Target, Plasmid stabilisation protein: MTYEVIITPEAEQQIINLHRYITEKAGNVIADNYANALLDYLDGFSTFPHRGNKRDDIRQGMRVTHFRHRTIIAFAVDSRKVFIVGIYHGGQSYETDFL

Starting antibody Fv, numbered sequentially along each chain: VH: QVQLVQSGAEVKKPGSSVKVSCKASGGNFSKGEMSWVRQAPGQGLEYLGYIRPFVGATRYNQKFKGRVTITADKSTSTAYMELSSLRSEDTAVYYCARLPDSEIGGDNDSYWGQGTMVTVSS VL: DVVMTQSPLSLPVTLGQPASISCRSSQSLQKGDGINYLYWFQQRPGQSPRRLIYKASNRDSGVPDRFSGSGSGTDFTLKISRVEAEDVGVYYCMQGVQQPLTFGQGTKLEIK

The two are predicted to dock like this:
Amino acid sequence: MTYEVIITPEAEQQIINLHRYITEKAGNVIADNYANALLDYLDGFSTFPHRGNKRDDIRQGMRVTHFRHRTIIAFAVDSRKVFIVGIYHGGQSYETDFL
Amino acid sequence: QVQLVQSGAEVKKPGSSVKVSCKASGGNFSKGEMSWVRQAPGQGLEYLGYIRPFVGATRYNQKFKGRVTITADKSTSTAYMELSSLRSEDTAVYYCARLPDSEIGGDNDSYWGQGTMVTVSS
Amino acid sequence: DVVMTQSPLSLPVTLGQPASISCRSSQSLQKGDGINYLYWFQQRPGQSPRRLIYKASNRDSGVPDRFSGSGSGTDFTLKISRVEAEDVGVYYCMQGVQQPLTFGQGTKLEIK
Repeated sequence: MTYEVIITPEAEQQIINLHRYITEKAGNVIADNYANALLDYLDGFSTFPHRGNKRDDIRQGMRVTHFRHRTIIAFAVDSRKVFIVGIYHGGQSYETDFL
Repeated sequence: QVQLVQSGAEVKKPGSSVKVSCKASGGNFSKGEMSWVRQAPGQGLEYLGYIRPFVGATRYNQKFKGRVTITADKSTSTAYMELSSLRSEDTAVYYCARLPDSEIGGDNDSYWGQGTMVTVSS
Repeated sequence: DVVMTQSPLSLPVTLGQPASISCRSSQSLQKGDGINYLYWFQQRPGQSPRRLIYKASNRDSGVPDRFSGSGSGTDFTLKISRVEAEDVGVYYCMQGVQQPLTFGQGTKLEIK
């Protein structure tokens, strides 16, 4: 039914860093719009948590999906909770964070 | 129980600035949007903009064209609205509020502060 | 901006009688999910606004069942089946479909 979406401290900082990065590249308006859209997308996991691809090969229970092609969301679904464990942008490697 | 408690009334001169605070208790301060709405005496409600405190992302009603700045301090669970270049027509009660997010279907987040009267007079 | 137009702007009502407030938007408030992002607020004299109805027809917790919302697209109605003295105040509709959020002009409900 409805899942609780939990953003880990690490993912939280990655979103903040992403907003700062976009601000520097494209200004506040574009950065705010991107961050607002990303946060809205993450809230959607509360009703549609089993999206993206399973990556049990990297970490048991881990899944990844894309937001607007350029942002990778690493997450896990457990006991009516969705843990957003990583946010990666612009081709950043996420795999080494979990090995 | 969620509560929004705002700073006290202010009297300001034209051309100055005002900064109103809104302290949240209960609930999750960082989640969703904290919005600001004003109401001139005897008039209706007028939307100023919001902040998403988690990341600091903002949106402003273009009617105010750079005169409004909305900020938040997560460590104190406090949002701020600053209005610059004040005019007599900015005299109003200013509210912080949890309004429905235009993009999210969250239905339990409608709370209003008590309001802060800002009077702009010569 | 989405323009929200309320009618009537002044609504004197006899206690115990029904009341009806219309709200029209310049654009559809229905998104692709089929949900109408229209909200009703009540502001009693000297108080902050309080949400009564969310997403066109859903009553908030603690709102008496004499309040009901209806409508779709661009035309919405708030009804009070039997007006009570505590219902005195100003009623606002608001759209939640796009920024900036916009309100109707308000409808002042008074007891005759």

All structures and outcomes here are computed predictions, and none has been confirmed by experiment.

What happens when heavy-chain glycine 56 goes to arginine and heavy-chain arginine 59 to serine? In the starting design, Gly56 grazes target Asp32, and Arg59 lightly brushes target Asn33 and Asn36.

Prediction: The modelled interface deteriorates, and the starting design remains the running best. The variant cannot be placed reliably on the target, and neither substitution can be singled out as the cause.

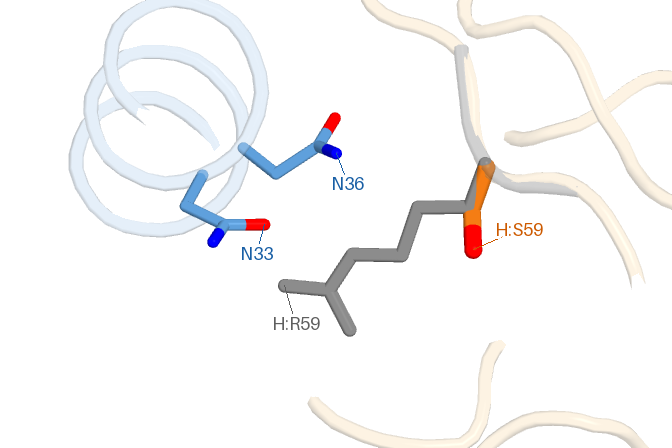
Heavy-chain arginine 59 to serine, overlaid on the earlier pose, with the old side chain gray, the new one orange, and target Asn33 and Asn36 blue. Each close-up shows one of several predicted models, with close polar atoms joined by dashes; a bond that most other predictions lack is treated as absent in the text.

How does heavy-chain isoleucine 104 to aspartate fare? This CDR-H3 isoleucine rests against target Asp40.

Prediction: The substitution makes the modelled interface deteriorate and is dropped. No dependable pose emerges, but a carboxylate beside target Asp40 would plausibly be repelled.

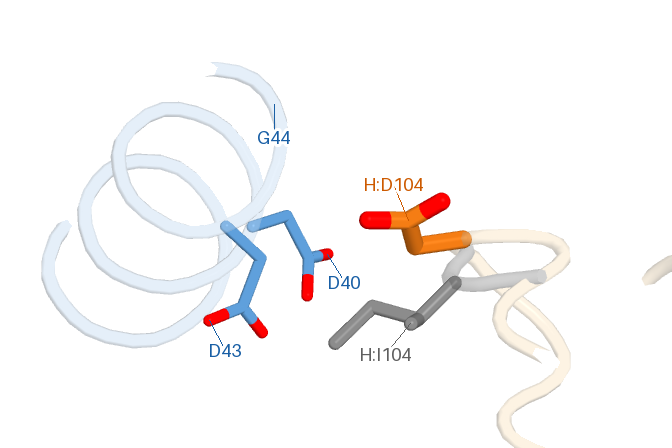
Heavy-chain isoleucine 104 to aspartate, overlaid on the earlier pose near target Asp40, Asp43 and Gly44.

What about heavy-chain aspartate 101 to tyrosine? Asp101, also in CDR-H3, has no consistent contact with the target.

Prediction: The modelled interface deteriorates, leaving the binder's position uncertain. Contacts do not explain this, though the aspartate may help shape its loop.

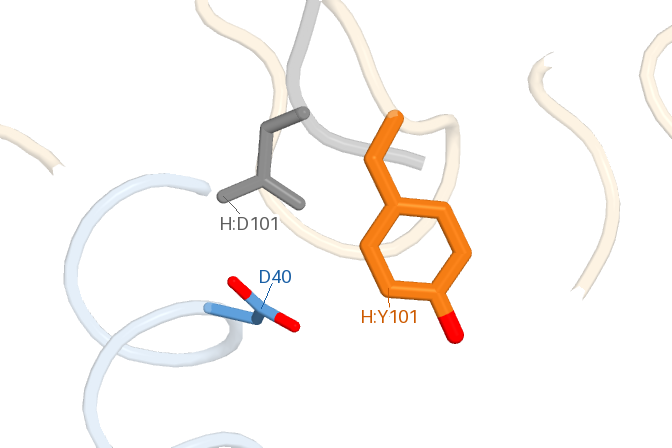
Heavy-chain aspartate 101 to tyrosine, superimposed on the earlier pose with target Asp40.

What does heavy-chain threonine 58 to serine do? This CDR-H2 threonine forms a hydrogen bond with target Asp32.

Prediction: Although serine keeps a hydroxyl, the modelled interface deteriorates and the new contacts are unresolved. Threonine's methyl group may help orient the hydroxyl or steady the backbone.

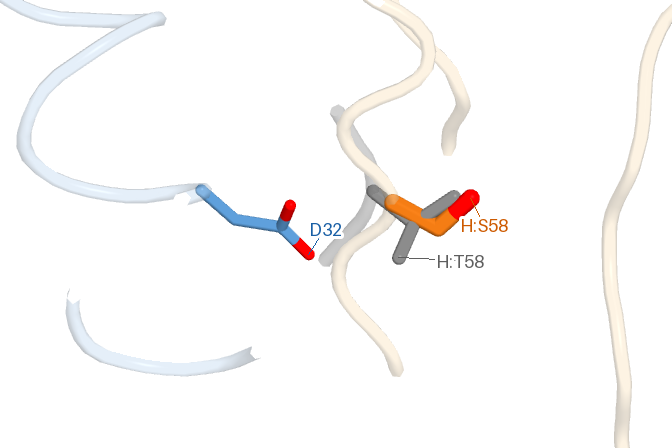
Heavy-chain threonine 58 to serine, overlaid on the earlier pose beside target Asp32.

What follows from heavy-chain phenylalanine 54 to asparagine? The CDR-H2 ring lies against target Ile7, Glu12, Ile15 and Leu39.

Prediction: The modelled interface deteriorates, so the starting design stays. The variant has no trustworthy pose, but a small polar amide is probably a poor cover for this largely hydrophobic patch.

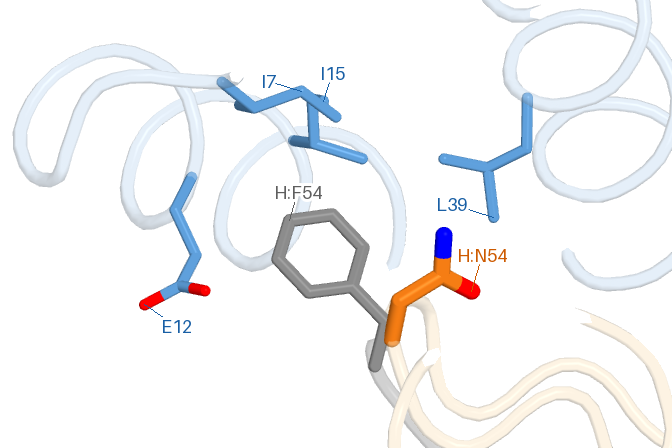
Heavy-chain phenylalanine 54 to asparagine, overlaid on the earlier pose among target Ile7, Glu12, Ile15 and Leu39.

How does light-chain glycine 32 to serine fare? This CDR-L1 glycine makes no lasting contact with the target.

Prediction: The modelled interface improves, and this variant becomes the running best. Serine makes no lasting contact either, so the gain has no direct explanation. It may restrict a loop that glycine leaves flexible.

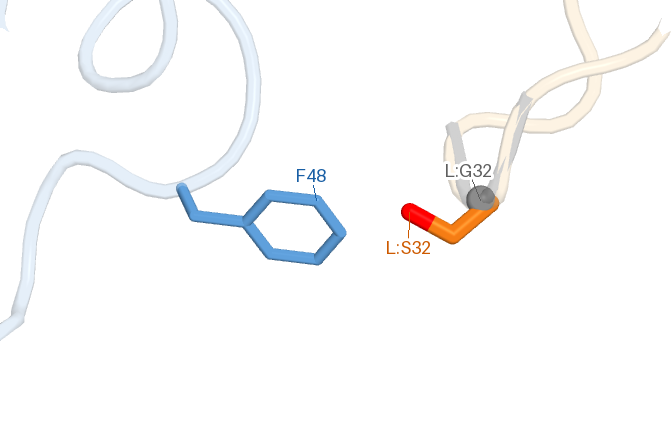
Light-chain glycine 32 to serine with target Phe48, the old binder overlaid on the new pose.

With light-chain Ser32 carried forward, what does heavy-chain phenylalanine 54 to histidine do? Phe54 now sits against target Glu12, Ile15 and Leu39.

Prediction: The modelled interface deteriorates sharply, with no reliable placement. Histidine is aromatic but smaller and more polar. Together with the asparagine result, this suggests that the patch favors hydrophobic bulk.

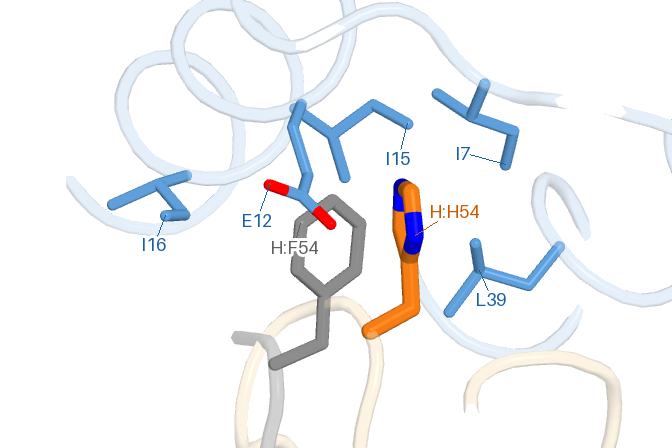
Heavy-chain phenylalanine 54 to histidine among target Ile7, Glu12, Ile15, Ile16 and Leu39.

What is the effect of heavy-chain arginine 52 to tryptophan? This CDR-H2 arginine forms a salt bridge with target Asp40, hydrogen-bonds to the backbone of target Asn36 and leans on target Leu39.

Prediction: A large deterioration of the modelled interface follows, and the pose is unresolved. Tryptophan offers bulk but no positive charge, so losing the salt bridge is a likely cause. Its rigid ring may also fit badly.

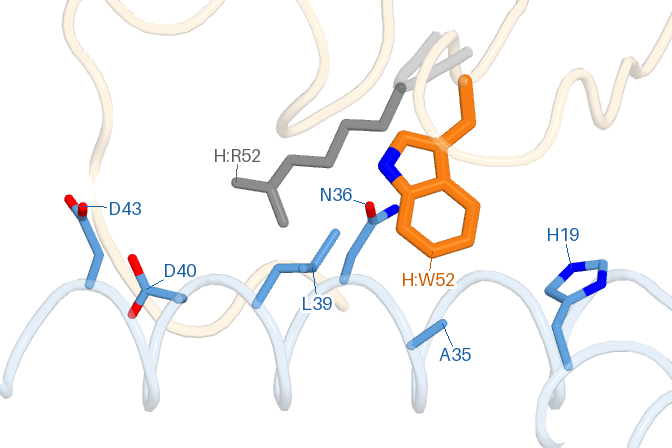
Heavy-chain arginine 52 to tryptophan near target Asn36, Leu39 and Asp40.

What about light-chain aspartate 33 to methionine? In CDR-L1, Asp33 only just reaches target Thr47.

Prediction: The modelled interface deteriorates greatly, and the binder finds no clear position. So faint a contact hardly explains the loss, though the aspartate might support the loop's conformation.

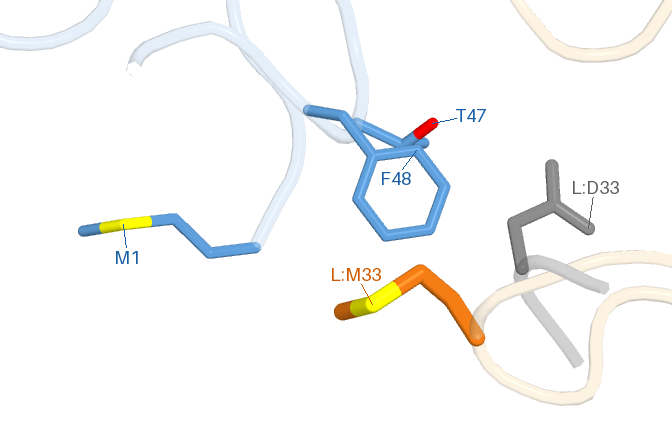
Light-chain aspartate 33 to methionine, overlaid on the earlier pose with target Met1, Thr47 and Phe48.

What happens when heavy-chain arginine 52 to glutamine is paired with heavy-chain threonine 58 to alanine? Arg52 engages target Asn36, Leu39 and Asp40. Thr58 hydrogen-bonds to target Asp32 through its hydroxyl, and to target Asp32 and Asn36 through its backbone.

Prediction: The pair makes the modelled interface deteriorate severely, with no dependable pose. Glutamine lacks the charge and alanine the hydroxyl. Either loss could matter, and their shares cannot be separated.

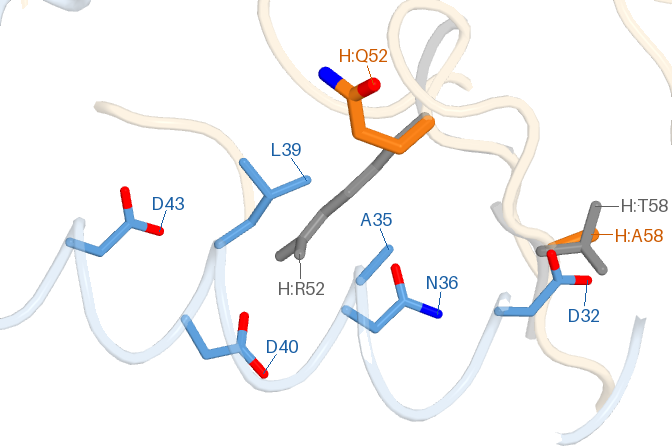
Heavy-chain arginine 52 to glutamine and threonine 58 to alanine, overlaid on the earlier pose near target Asp32, Asn36 and Asp40.

How does heavy-chain threonine 58 to valine fare? The threonine bonded to target Asp32 and Asn36 gives way to a similarly shaped side chain, with a methyl in place of the hydroxyl.

Prediction: The modelled interface deteriorates steeply, and valine's contacts cannot be established. Since serine keeps the hydroxyl and valine the branching, this position appears to need both.

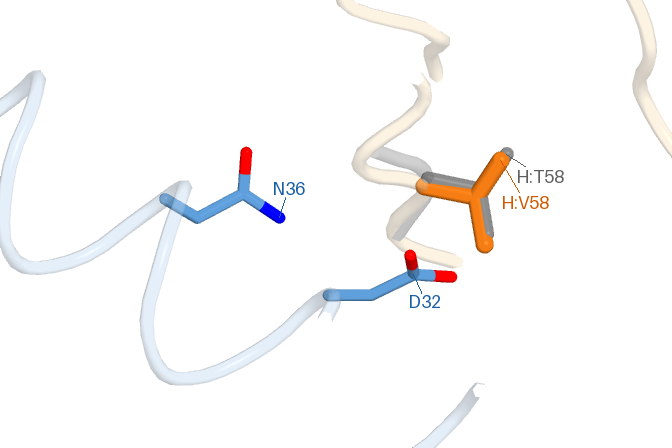
Heavy-chain threonine 58 to valine, superimposed on the earlier pose beside target Asp32 and Asn36.

What does heavy-chain valine 55 to asparagine do? This CDR-H2 valine nestles against Ile15, Ile16 and His19 on a target helix.

Prediction: Here the modelled interface deteriorates greatly, leaving the pose in doubt. As at neighboring heavy-chain position 54, an amide probably pays a price for giving up water against a mostly nonpolar surface.

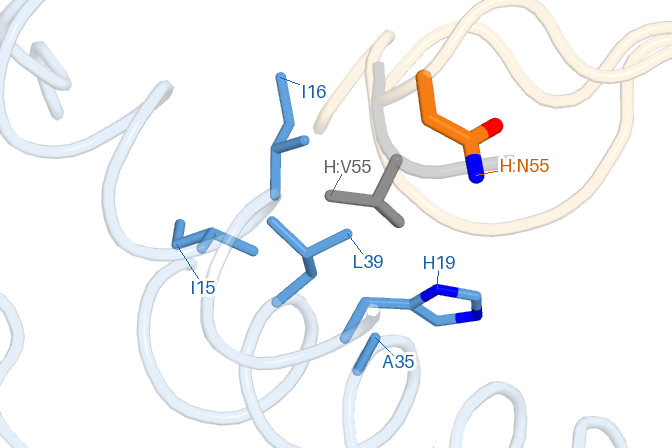
Heavy-chain valine 55 to asparagine near target Ile15, Ile16 and His19.

What comes of heavy-chain isoleucine 104 to tyrosine together with heavy-chain glycine 106 to arginine? In the running best, Ile104 rests on target Asp43 and hydrogen-bonds to it through its own backbone. Gly106 has no regular target partner.

Prediction: The modelled interface deteriorates sharply, and neither substitution is kept. Larger side chains may crowd or reshape CDR-H3, but the placement is unreliable and either could be responsible.

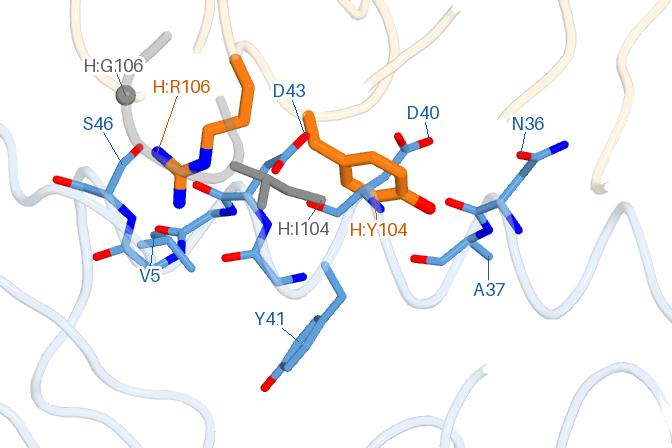
Heavy-chain isoleucine 104 to tyrosine and glycine 106 to arginine, overlaid on the earlier pose near target Val5, Asp40, Leu42 and Asp43.

What is the effect of heavy-chain glutamate 103 to tyrosine? This CDR-H3 glutamate lies against target Asp43.

Prediction: The modelled interface improves greatly, giving a new running best. Tyr103 rests on target Thr2 and Ser46, while its backbone hydrogen-bonds to target Asp43 and to the backbone of target Val5, in a strand. Elsewhere, heavy-chain Arg59 gains a salt bridge with target Asp40 and heavy-chain Ile104 reaches target Val5, while heavy-chain Val55 loses target Ile16. Removing a negative charge beside an aspartate and adding a broad ring probably lets the loop settle against the strand.

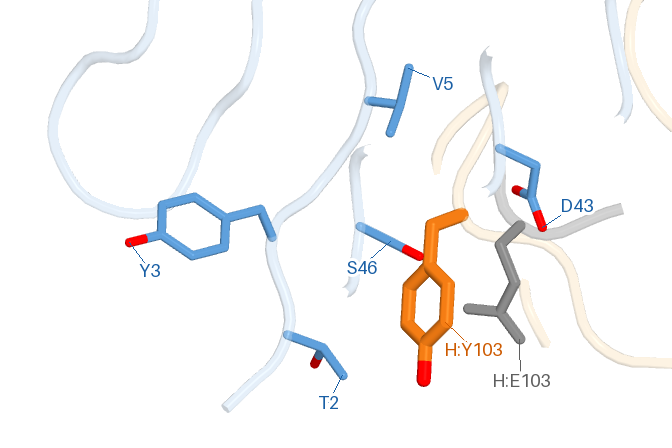
Heavy-chain glutamate 103 to tyrosine with target Thr2, Val5, Asp43 and Ser46.

With heavy-chain Tyr103 retained, how does heavy-chain arginine 59 to leucine fare? This CDR-H2 arginine presses on target Asn36 and pairs with target Asp40.

Prediction: The modelled interface is essentially unchanged, and the running best keeps arginine. Leucine merely skims target Asn36, while light-chain Asp33 gains contact with target Phe48. The salt bridge seems dispensable, perhaps because heavy-chain Arg52 already pairs with the same aspartate or because the new contact compensates.

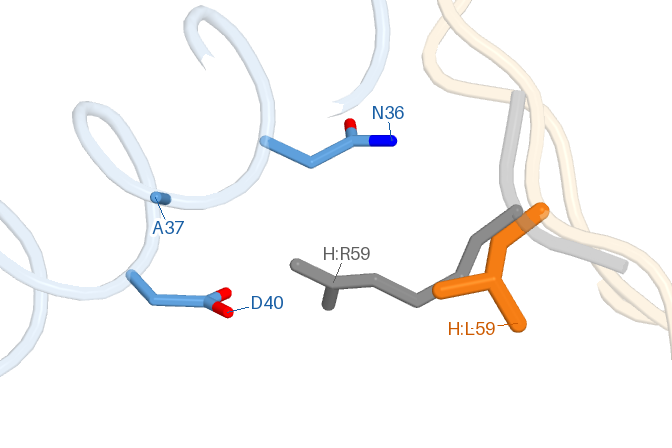
Heavy-chain arginine 59 to leucine beside target Asn36, Ala37 and Asp40.

What does heavy-chain tyrosine 50 to arginine do? Tyr50, in CDR-H2, sits against target Asn36.

Prediction: The modelled interface deteriorates, and the substitution is dropped. Arginine only grazes target Asn36 and Asp40, forming no salt bridge. A poorly paired charge may be costly in a loop that already carries heavy-chain Arg52 and Arg59.

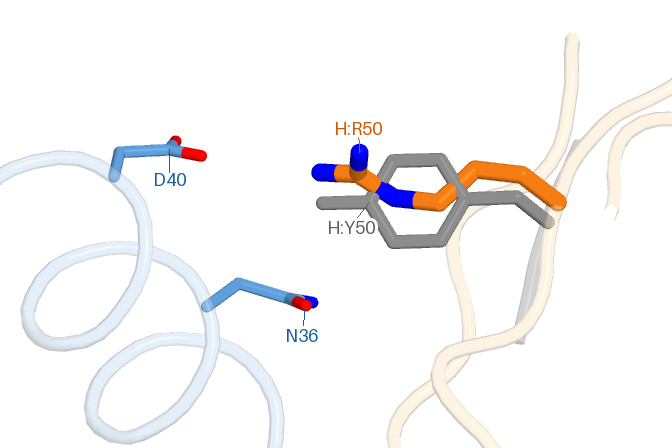
Heavy-chain tyrosine 50 to arginine near target Asn36 and Asp40.

What about heavy-chain tyrosine 50 to threonine combined with heavy-chain glycine 105 to serine? Tyr50 contacts target Asn36, and Gly105 in CDR-H3 brushes target Val5.

Prediction: The modelled interface improves, and both substitutions enter the running best. Neither new residue holds a target contact, but heavy-chain Lys31 in CDR-H1 gains a hydrogen bond to the backbone of target Ile7. The benefit may come from an adjustment of the loops, and it cannot be credited to either substitution alone.

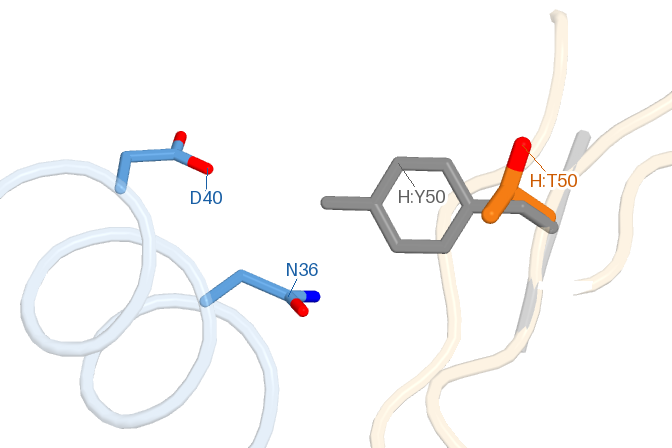
Heavy-chain tyrosine 50 to threonine with target Asn36 and Asp40.

In this background, what does heavy-chain phenylalanine 54 to asparagine do? The ring now covers target Glu12, Ile15, Ile16 and Leu39.

Prediction: The modelled interface deteriorates severely, so phenylalanine stays. Asparagine touches and hydrogen-bonds to target Glu12 but gives up the hydrophobic contacts. Heavy-chain Lys31 also loses its bond to target Ile7, and heavy-chain Ile104 loses target Leu39 and Leu42. The new hydrogen bond apparently cannot replace a ring that may also help seat the neighboring loops.

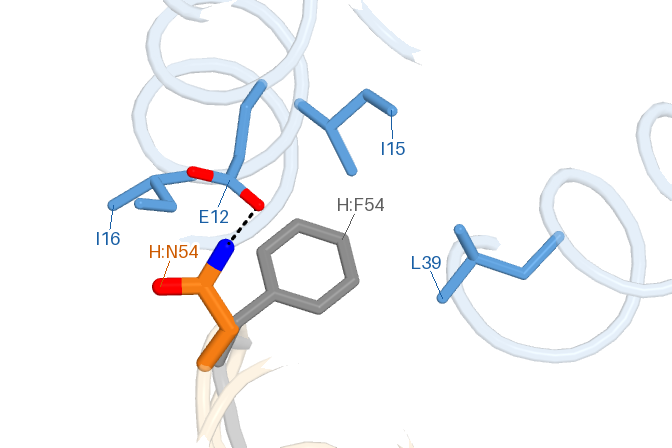
Heavy-chain phenylalanine 54 to asparagine among target Glu12, Ile15, Ile16 and Leu39.

The best design overall combines light-chain glycine 32 to serine with heavy-chain glutamate 103 to tyrosine, tyrosine 50 to threonine and glycine 105 to serine. Its modelled interface improves greatly on the start and is predicted with confidence.

Final sequence: VH: QVQLVQSGAEVKKPGSSVKVSCKASGGNFSKGEMSWVRQAPGQGLEYLGTIRPFVGATRYNQKFKGRVTITADKSTSTAYMELSSLRSEDTAVYYCARLPDSYISGDNDSYWGQGTMVTVSS VL: DVVMTQSPLSLPVTLGQPASISCRSSQSLQKSDGINYLYWFQQRPGQSPRRLIYKASNRDSGVPDRFSGSGSGTDFTLKISRVEAEDVGVYYCMQGVQQPLTFGQGTKLEIK

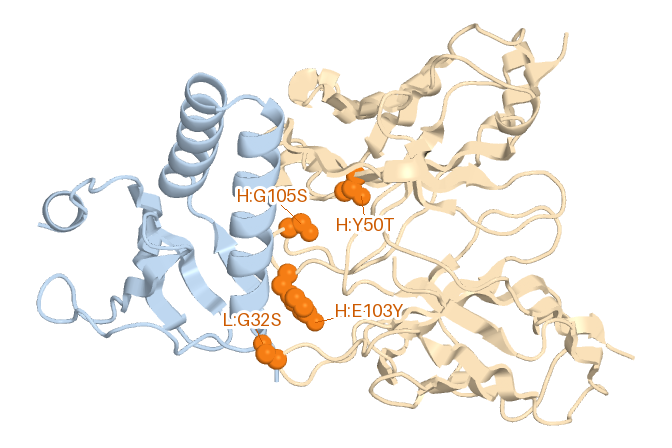
The whole final complex, with the target pale blue, the binder pale orange and the side chains that differ from the start as orange spheres.

Against this target, the predictions favor hydrophobic cover from the heavy chain: Phe54 over target Ile15, Ile16 and Leu39, Val55 beside target His19, and Ile104 against target Val5, Ile7, Leu39 and Leu42. At heavy-chain position 103 they favor tyrosine over glutamate, with the ring near target Thr2 and Ser46 and the backbone bonded to the strand at target Val5.

Along the target's acidic helix, they favor specific polar partners: heavy-chain Arg52 for target Asp40, and the branched, hydroxyl-bearing heavy-chain Thr58 for target Asp32. Heavy-chain position 59 tolerates leucine. For less clear reasons, they also prefer light-chain Ser32 and Asp33, the latter ending up hydrogen-bonded to target Thr47, along with heavy-chain Asp101 and the pairing of heavy-chain Thr50 with Ser105.

In the heavy chain, the predictions argue against polar replacements at 54 or 55, negative charge at 103 or 104, and giving up Arg52 or Thr58. They also disfavor arginine at heavy-chain position 50, suggesting that even an acidic surface rewards a positive charge only where it can pair well.